The target is a probable arsenate reductase from Pseudobdellovibrionaceae.

Target sequence: MTWVLLHNPSCSKSREAIEALRSIEGLEVRKYLEDPLDEAELRSLIQKLGTPVSSLVRTKEALFTEAPFDVNSTEKVIQHLAKKPKLMERPILIGSKAAAIGRPFEKIQELLEKN

Starting antibody Fv, numbered sequentially along each chain: VH: EVQLVQSGAEVKKPGASVKVSCKASGYTFTRYGMHWVRQAPGQGLEWIGYILLSLGLITYRRKFQGRVTMTADTSTSTVYMELSSLRSEDTAVYYCARSKIDILDEKADQYWGQGTLVTVSS VL: DVQVTQSPSSLSASVGDRVTITCRSSQSLTRKNFKAIASWYLHKPGKAPQLLIYENSNRASGVPDRFSGSGSGTDFTLTISSLQPEDFATYYCQQFYLFTYTFGQGTKVEIK

Backbone model:
Amino acid sequence: MTWVLLHNPSCSKSREAIEALRSIEGLEVRKYLEDPLDEAELRSLIQKLGTPVSSLVRTKEALFTEAPFDVNSTEKVIQHLAKKPKLMERPILIGSKAAAIGRPFEKIQELLEKN
Amino acid sequence: EVQLVQSGAEVKKPGASVKVSCKASGYTFTRYGMHWVRQAPGQGLEWIGYILLSLGLITYRRKFQGRVTMTADTSTSTVYMELSSLRSEDTAVYYCARSKIDILDEKADQYWGQGTLVTVSS
Amino acid sequence: DVQVTQSPSSLSASVGDRVTITCRSSQSLTRKNFKAIASWYLHKPGKAPQLLIYENSNRASGVPDRFSGSGSGTDFTLTISSLQPEDFATYYCQQFYLFTYTFGQGTKVEIK
Repeated sequence: MTWVLLHNPSCSKSREAIEALRSIEGLEVRKYLEDPLDEAELRSLIQKLGTPVSSLVRTKEALFTEAPFDVNSTEKVIQHLAKKPKLMERPILIGSKAAAIGRPFEKIQELLEKN
Repeated sequence: EVQLVQSGAEVKKPGASVKVSCKASGYTFTRYGMHWVRQAPGQGLEWIGYILLSLGLITYRRKFQGRVTMTADTSTSTVYMELSSLRSEDTAVYYCARSKIDILDEKADQYWGQGTLVTVSS
Repeated sequence: DVQVTQSPSSLSASVGDRVTITCRSSQSLTRKNFKAIASWYLHKPGKAPQLLIYENSNRASGVPDRFSGSGSGTDFTLTISSLQPEDFATYYCQQFYLFTYTFGQGTKVEIK
């Protein structure tokens, strides 16, 4: 269908990602702190990323250090990010077949160039 | 007040490199990107590339790929553009320009440096 | 690289005339779900370029309403409804597409 950007308006990297992606017609912006991904959506995202699930988790956040979990466990990552969306890394661009975490942003550019 | 102050004019020989600086003041440096644009004598404006400081995204026009390098130093609020393997066709005034403010901030303005003349001659 | 062509390259006009400048990209914008976004600049010798129009049709701050922008896709238009003495300058369109900005070659508007 279309491209979805998982967006945090308070994050400068996420705001610059919107600016950089202006040429995508019909880009859907999902404010994932206000509209969190459920477990099914997170599972789909992890399959599309194709990277270690630990890359999704912001382990330097106080929310993580106060209640750590095994970031190498797909099920733990899904369960915790569904409840604590602030722990999720950003920006993330999701396409129909693949997704990328924009750290570095070149990963998002590569995703767009392949599709 | 927003200011972009560029380094002074340069004279180079073919094959050399030039590094132009653009020092920003009057705004939060990392909040905005920076474009580089040049104008050769009797020619129109030509976009060289930009840098988005928060993402660390750097994009060059394809014709400059491999010859241009853009960097930034946040401690001095300065962006640099280095162009290598200079030719006479690279003689131009080089400008830095801040990315425009989106309509959610204040004004859709774009601020420009004063320009830096680079002359490439044998 | 995409090329952007303005038409005309130059024109002569009188104060009060309606002026229309077009801006078209060389067609390689065939990728589904991608669009170009245009901006327009006014440039006079010895001065920095002045932003007139951004995001296809929005006037920049302080720009008179005689300037208007329209268009989408690969074709964009700048219209000056009633040319004023200060409007004799070179006009550039700039298109943004897929991480790249491209200026048109410019349109010189001269007094008749």

All structures and binding outcomes described here are computational predictions, and none comes from an assay.

The first step, heavy-chain p.Lys100Tyr + p.Ala108Gly, brought no appreciable difference in predicted binding. Heavy-chain Lys100, in CDR-H3, had placed a positive charge near target Arg22. Tyrosine removed that charge while only grazing the arginine, and neighbouring heavy-chain Ile101 gained contact with target Glu19. Neither residue at heavy-chain position 108 made lasting contact with the target. The starting design remained the current lead.

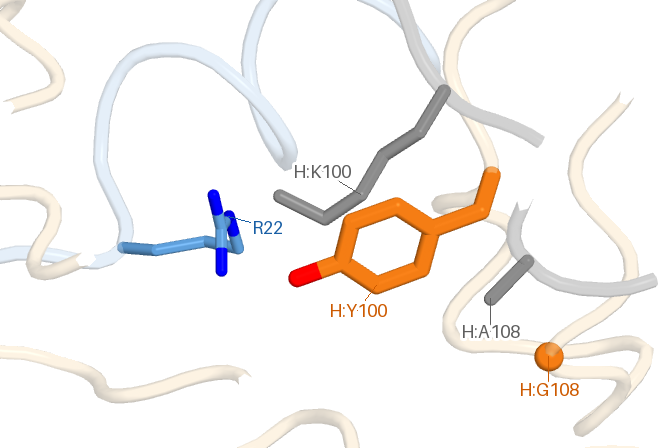
Heavy-chain p.Lys100Tyr + p.Ala108Gly is shown with old side chains in gray, new ones in orange and target Arg22 in blue. Dashes in these pictures mark polar contacts in a single prediction; only those that persist from model to model count as bonds in the text.

With heavy-chain p.Leu53Lys + light-chain p.Phe99Leu swapped in, the antibody ended up a far weaker predicted binder. Heavy-chain Leu53, in CDR-H2, had only brushed target Glu16, whereas light-chain Phe99, in CDR-L3, had rested against target Ala20, Leu21, Phe105 and Gln109. The variant could not be placed reliably on the target, so there were no new contacts to interpret. Both changes were dropped.

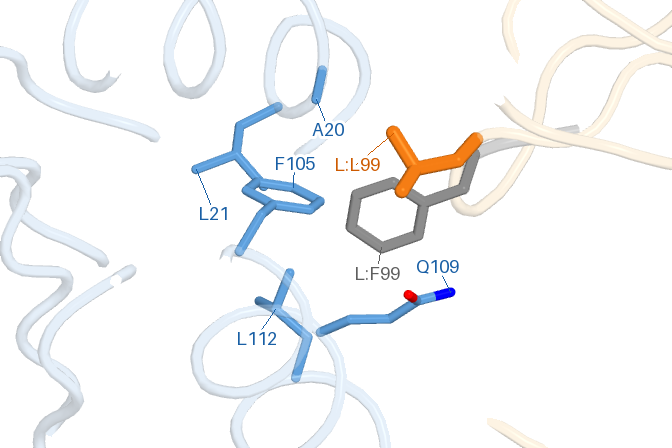
Light-chain p.Phe99Leu is shown with target Ala20, Leu21, Phe105, Gln109 and Leu112.

Next to be evaluated was heavy-chain p.Leu52Ala + p.Ala108Leu, and the result was modelled to bind about as tightly as the current lead. At position 52 of CDR-H2, alanine still lay against target Glu16, suggesting that leucine's bulk was dispensable. Heavy-chain position 108 again had no stable contact. Light-chain Lys32 and Asn33 gained hydrogen bonds to the target backbone without evident benefit, and the pair was not kept.

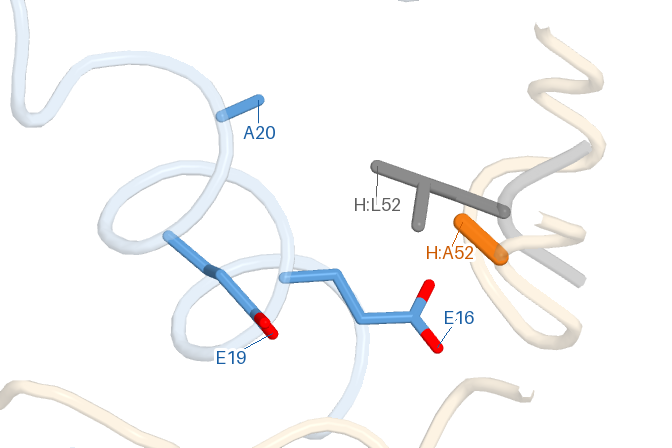
Heavy-chain p.Leu52Ala is shown with target Glu16, Glu19 and Ala20.

In the light-chain p.Ile37Gln + p.Tyr97His variant, the computed interaction with the target was greatly weakened. Ile37 of CDR-L1 had leaned on target Arg22, and Tyr97 of CDR-L3 had skimmed target Ser23. No dependable model of the new complex emerged. More polar side chains may have disturbed the packing of these loops, but the two effects could not be separated, and neither change was retained.

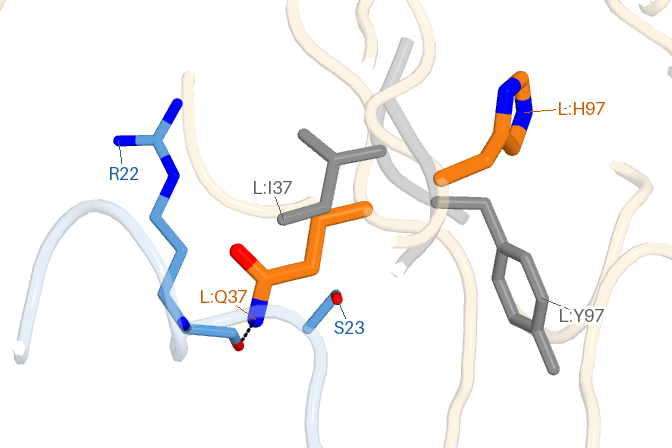
Light-chain p.Ile37Gln + p.Tyr97His is shown with target Arg22 and Ser23.

Per the model, light-chain p.Phe99Leu alone probably lowered affinity. Leucine kept the contact with target Ala20 but lost Leu21, Phe105 and Gln109, which suggested that a broad aromatic ring was needed to span this largely nonpolar patch. New contacts from light-chain Arg31 to target Glu113 and from light-chain Lys32 to target Asn115 did not compensate. The change was rejected, although it cost less than it had alongside heavy-chain p.Leu53Lys.

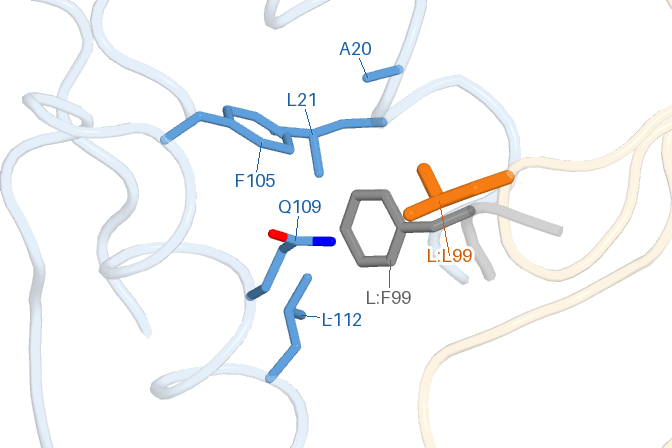
Light-chain p.Phe99Leu appears with target Ala20, Leu21, Phe105, Gln109 and Leu112.

The next step, heavy-chain p.Lys100Tyr on its own, was a predicted improvement on the current lead. As before, tyrosine made only glancing contact with target Arg22, and heavy-chain Ile101 settled against target Glu19. Relief of the repulsion between lysine and arginine was the likeliest explanation. By comparison, heavy-chain p.Ala108Gly seemed to have masked this benefit in the first step, perhaps by loosening the loop. This variant became the current lead.

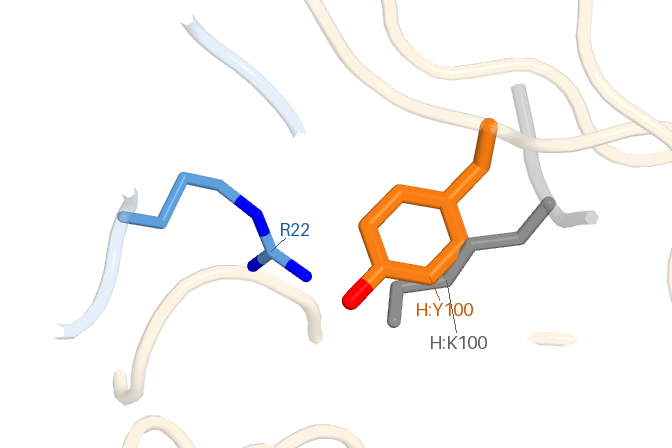
Heavy-chain p.Lys100Tyr is shown with target Arg22.

Swapping in heavy-chain p.Leu55Tyr gave a weaker predicted binder. Leu55 of CDR-H2 had nestled against target Lys13, Glu16 and Phe105. Tyrosine kept those contacts, reached target Ala17 and Gly102, and hydrogen-bonded to the Gly102 backbone. Elsewhere there were both gains and losses, the latter including heavy-chain Ser54 against target Lys13 and heavy-chain Ile101 against target Arg22. The larger ring may have shifted how the antibody sat, and leucine was retained.

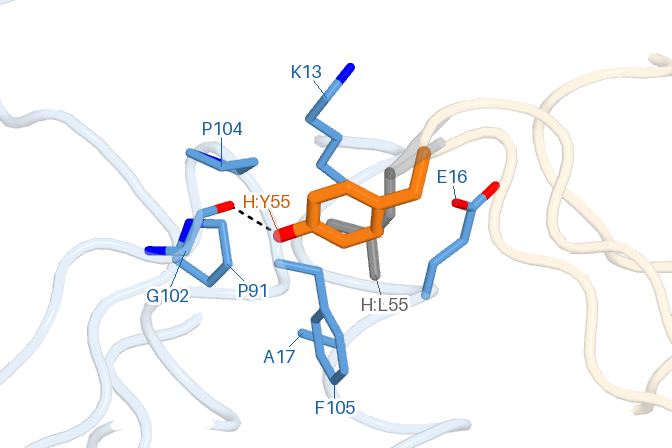
Heavy-chain p.Leu55Tyr is shown with target Lys13, Glu16, Ala17, Gly102 and Phe105.

When heavy-chain p.Ser54Ile + p.Leu55Ser was evaluated, the result was a far looser predicted binder than the current lead. Heavy-chain Ser54 had hydrogen-bonded to target Ser12 and made backbone hydrogen bonds with Lys13 and Glu16. The pair replaced its small polar side chain with a branched hydrocarbon and stripped the nonpolar bulk from its neighbour. Either could have unseated CDR-H2, but no trustworthy structure was available to show how. Both were discarded.

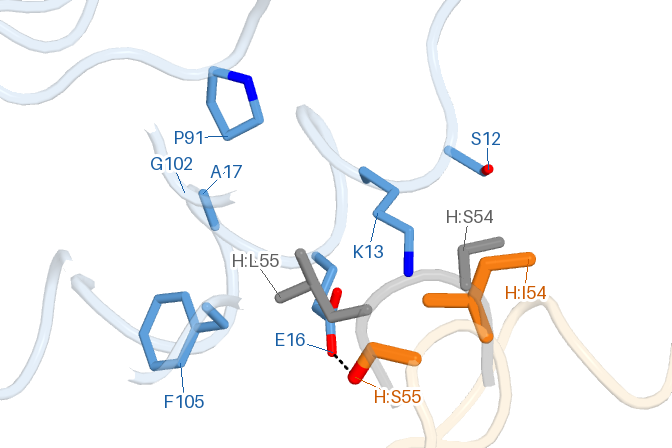
Heavy-chain p.Ser54Ile + p.Leu55Ser is shown with target Ser12, Lys13, Glu16 and Phe105.

In the heavy-chain p.Ile103Leu variant, the modelled interaction was weakened. Both isomers at this CDR-H3 position lay against target Arg15, and light-chain Phe34 even gained contact with target Ser23. The contacts did not explain the loss, and isoleucine stayed.

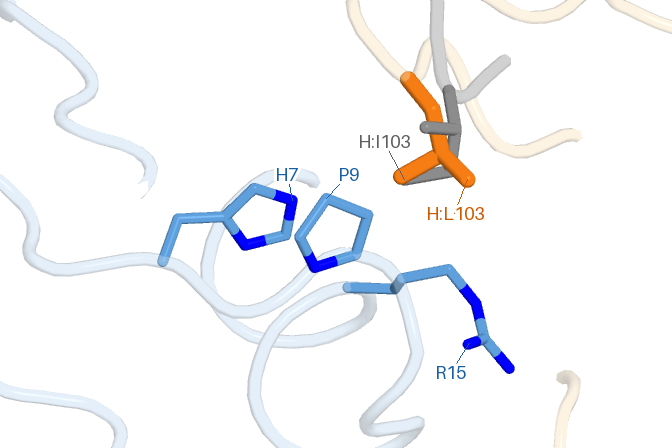
Heavy-chain p.Ile103Leu is shown with target His7, Pro9 and Arg15.

According to the model, light-chain p.Leu98Ala + p.Phe99Tyr probably boosted affinity. Position 98 of CDR-L3 held target Ser23 through a backbone hydrogen bond, which alanine preserved. The adjacent tyrosine kept an aromatic ring against target Ala20, Phe105 and Gln109, though no longer Leu21. Light-chain Arg31 traded its hydrogen bond to the backbone of target Leu112 for a salt bridge with Glu113, and light-chain Lys32 engaged target Asn115. Those new contacts had also accompanied the unfavourable light-chain p.Phe99Leu, so they were unlikely to suffice without the ring. Neither change could be credited separately, and both entered the current lead.

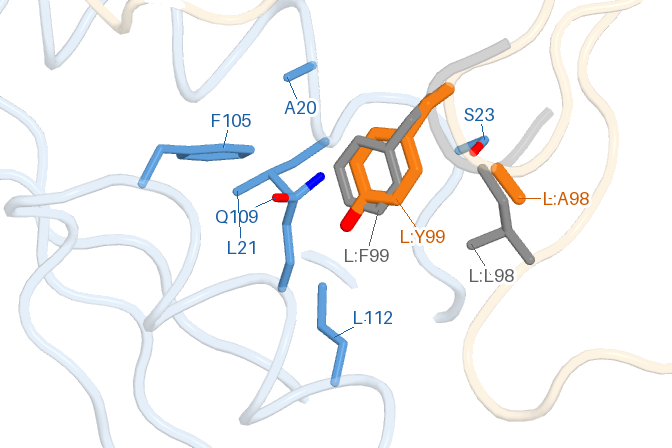
Light-chain p.Leu98Ala + p.Phe99Tyr is shown with target Ala20, Leu21, Ser23, Phe105 and Gln109.

Heavy-chain p.Leu55Trp was a predicted regression from the current lead. Tryptophan preserved leucine's contacts, extended to target Pro91 and Gly102, and added a hydrogen bond to the backbone of target Lys13. As with tyrosine here, extra contact did not mean better predicted binding, possibly because a large ring was costly to accommodate. Leucine again stayed.

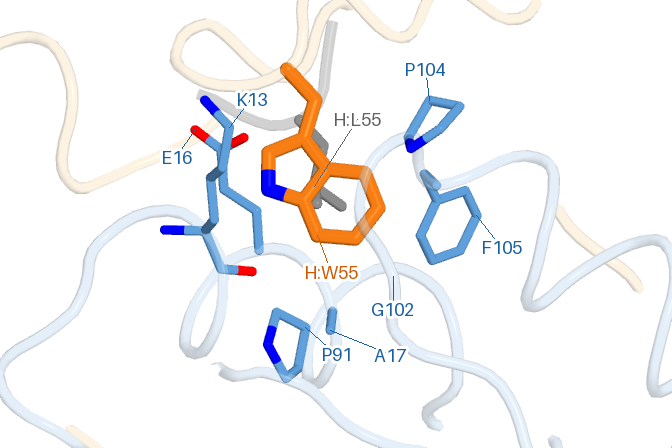
Heavy-chain p.Leu55Trp is shown with target Lys13, Glu16, Pro91, Gly102 and Phe105.

With light-chain p.Phe96Asn swapped in, the antibody was expected to bind much like the current lead. Phe96 of CDR-L3 had covered target Ala20, Arg22 and Ser23, while asparagine scarcely reached the latter two. Heavy-chain Leu52 picked up target Ala20 and light-chain Asn33 met target Leu112, although heavy-chain Leu104 lost target Pro9. This ring appeared replaceable, but the change offered no advantage and was not kept.

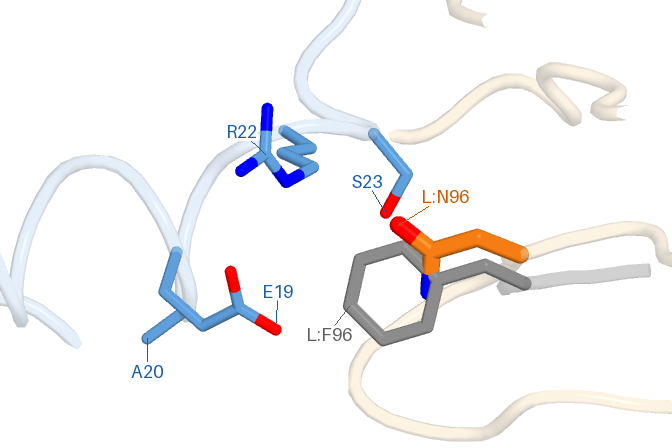
Light-chain p.Phe96Asn is shown with target Glu19, Ala20, Arg22 and Ser23.

Evaluation of heavy-chain p.Tyr100His + light-chain p.Ile37Tyr gave a looser computed binder. In the current lead, heavy-chain Tyr100 now lay against target Arg22 and hydrogen-bonded to it, whereas histidine held no persistent contact. Light-chain Tyr37 kept isoleucine's contact with target Arg22 and added Ser23, while light-chain Phe34 moved from target Ile24 to Ser23. Either a lost hold on the arginine or crowding in CDR-L1 could have been responsible. The pair was set aside.

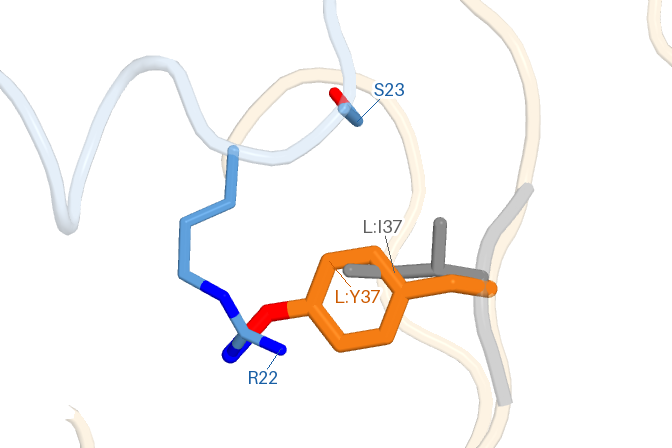
Light-chain p.Ile37Tyr is shown with target Arg22 and Ser23.

In the light-chain p.Phe96Tyr variant, the predicted interaction was preserved at about the same strength. The ring still covered target Ala20, Arg22 and Ser23, and its new hydroxyl bonded to the Ala20 backbone. Light-chain Asn33 gained target Leu112, but heavy-chain Ile103 and Leu104 lost target Ile18 and Pro9, respectively. Together with the asparagine result, this pointed to a tolerant position, and phenylalanine remained.

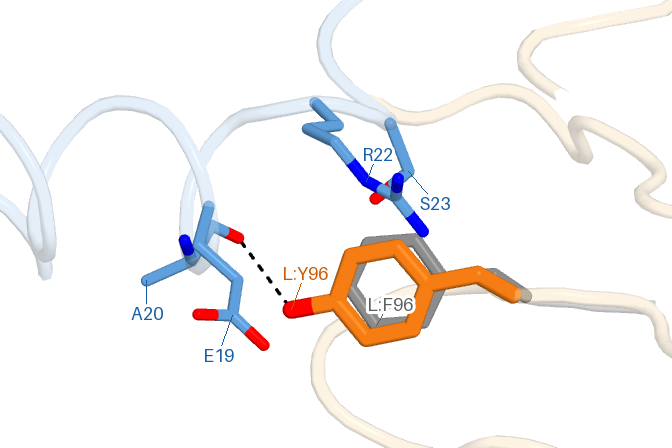
Light-chain p.Phe96Tyr is shown with target Glu19, Ala20, Arg22 and Ser23.

Per the model, heavy-chain p.His35Arg + light-chain p.Tyr99Leu probably lowered affinity. His35 of CDR-H1 had hydrogen-bonded to target Glu19, and arginine gave up that bond while bringing positive charge near target Arg22. Light-chain Leu99 retained target Ala20 and Gln109 but lost Phe105, and the backbone bond from light-chain Ala98 to target Ser23 disappeared. Both changes plausibly contributed, and neither was carried forward.

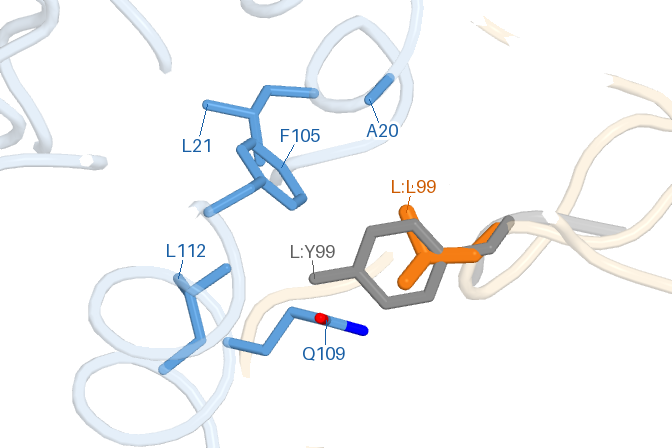
Light-chain p.Tyr99Leu is shown with target Ala20, Leu21, Phe105, Gln109 and Leu112.

The step combining heavy-chain p.Arg31Asp + light-chain p.Phe34Tyr was a predicted improvement on the current lead. Heavy-chain Arg31, in CDR-H1, had pressed against the similarly charged target Arg15, and aspartate turned that encounter into a salt bridge. In CDR-L1, Tyr34 maintained phenylalanine's packing with target Ile24 and Leu112 while adding a hydrogen bond to Glu113. Heavy-chain Ser99 lost a hydrogen bond to target Glu19, and the packing of CDR-H3 shifted. Each change made chemical sense, but neither was tested alone. Both were kept.

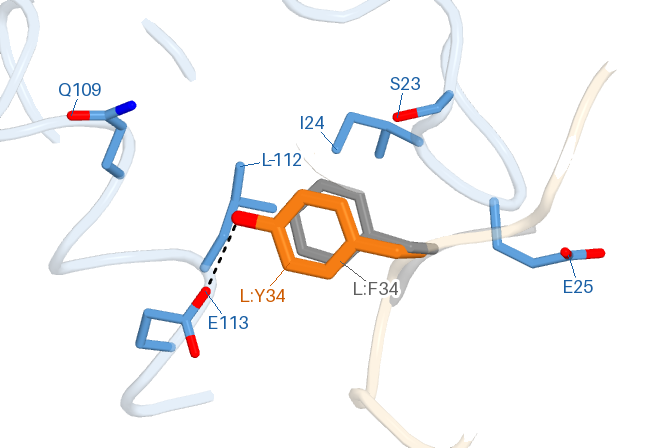
Light-chain p.Phe34Tyr is shown with target Ile24, Leu112 and Glu113.

The best design overall thus carried heavy-chain p.Arg31Asp + p.Lys100Tyr and light-chain p.Phe34Tyr + p.Leu98Ala + p.Phe99Tyr. Its predicted binding was far better than that of the starting antibody, and its interface was modelled with confidence.

Final sequence: VH: EVQLVQSGAEVKKPGASVKVSCKASGYTFTDYGMHWVRQAPGQGLEWIGYILLSLGLITYRRKFQGRVTMTADTSTSTVYMELSSLRSEDTAVYYCARSYIDILDEKADQYWGQGTLVTVSS VL: DVQVTQSPSSLSASVGDRVTITCRSSQSLTRKNYKAIASWYLHKPGKAPQLLIYENSNRASGVPDRFSGSGSGTDFTLTISSLQPEDFATYYCQQFYAYTYTFGQGTKVEIK

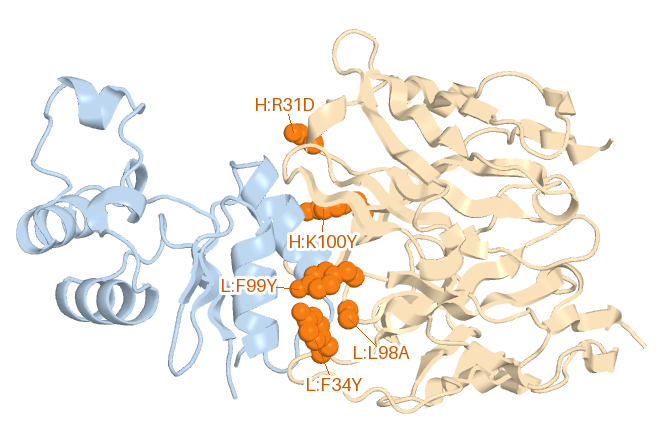
The whole final complex is shown with the target in pale blue, the binder in pale orange and the side chains that differ from the start as orange spheres.

Taken together, the predictions favoured a binder that accommodated the positive charges of target Arg15 and Arg22. That meant aspartate at heavy-chain position 31 and a neutral tyrosine at heavy-chain position 100, where removing lysine's charge may have mattered more than any direct contact. Light-chain Ile37, Glu55 and Tyr101 surrounded target Arg22 with packing, a salt bridge and a hydrogen bond.

Around target Ser12, Lys13, Glu16 and Phe105, the favoured arrangement was a small hydrogen-bonding serine at heavy-chain position 54 beside a medium-sized, nonpolar leucine at 55. Light-chain position 99 called for an aromatic ring spanning target Ala20, Phe105 and Gln109, and did best as tyrosine beside alanine at 98. Tyrosine at light-chain position 34 suited the boundary between target Leu112 and Glu113, though its support also came from a paired change. Heavy-chain position 52 and light-chain position 96 appeared tolerant.

The predictions argued against positive side chains near the target's two interface arginines, large aromatics at heavy-chain position 55, and leucine at either light-chain position 99 or heavy-chain position 103. They also disfavoured reversing the polar and nonpolar pattern of heavy-chain positions 54 and 55, or making light-chain positions 37 and 97 more polar together.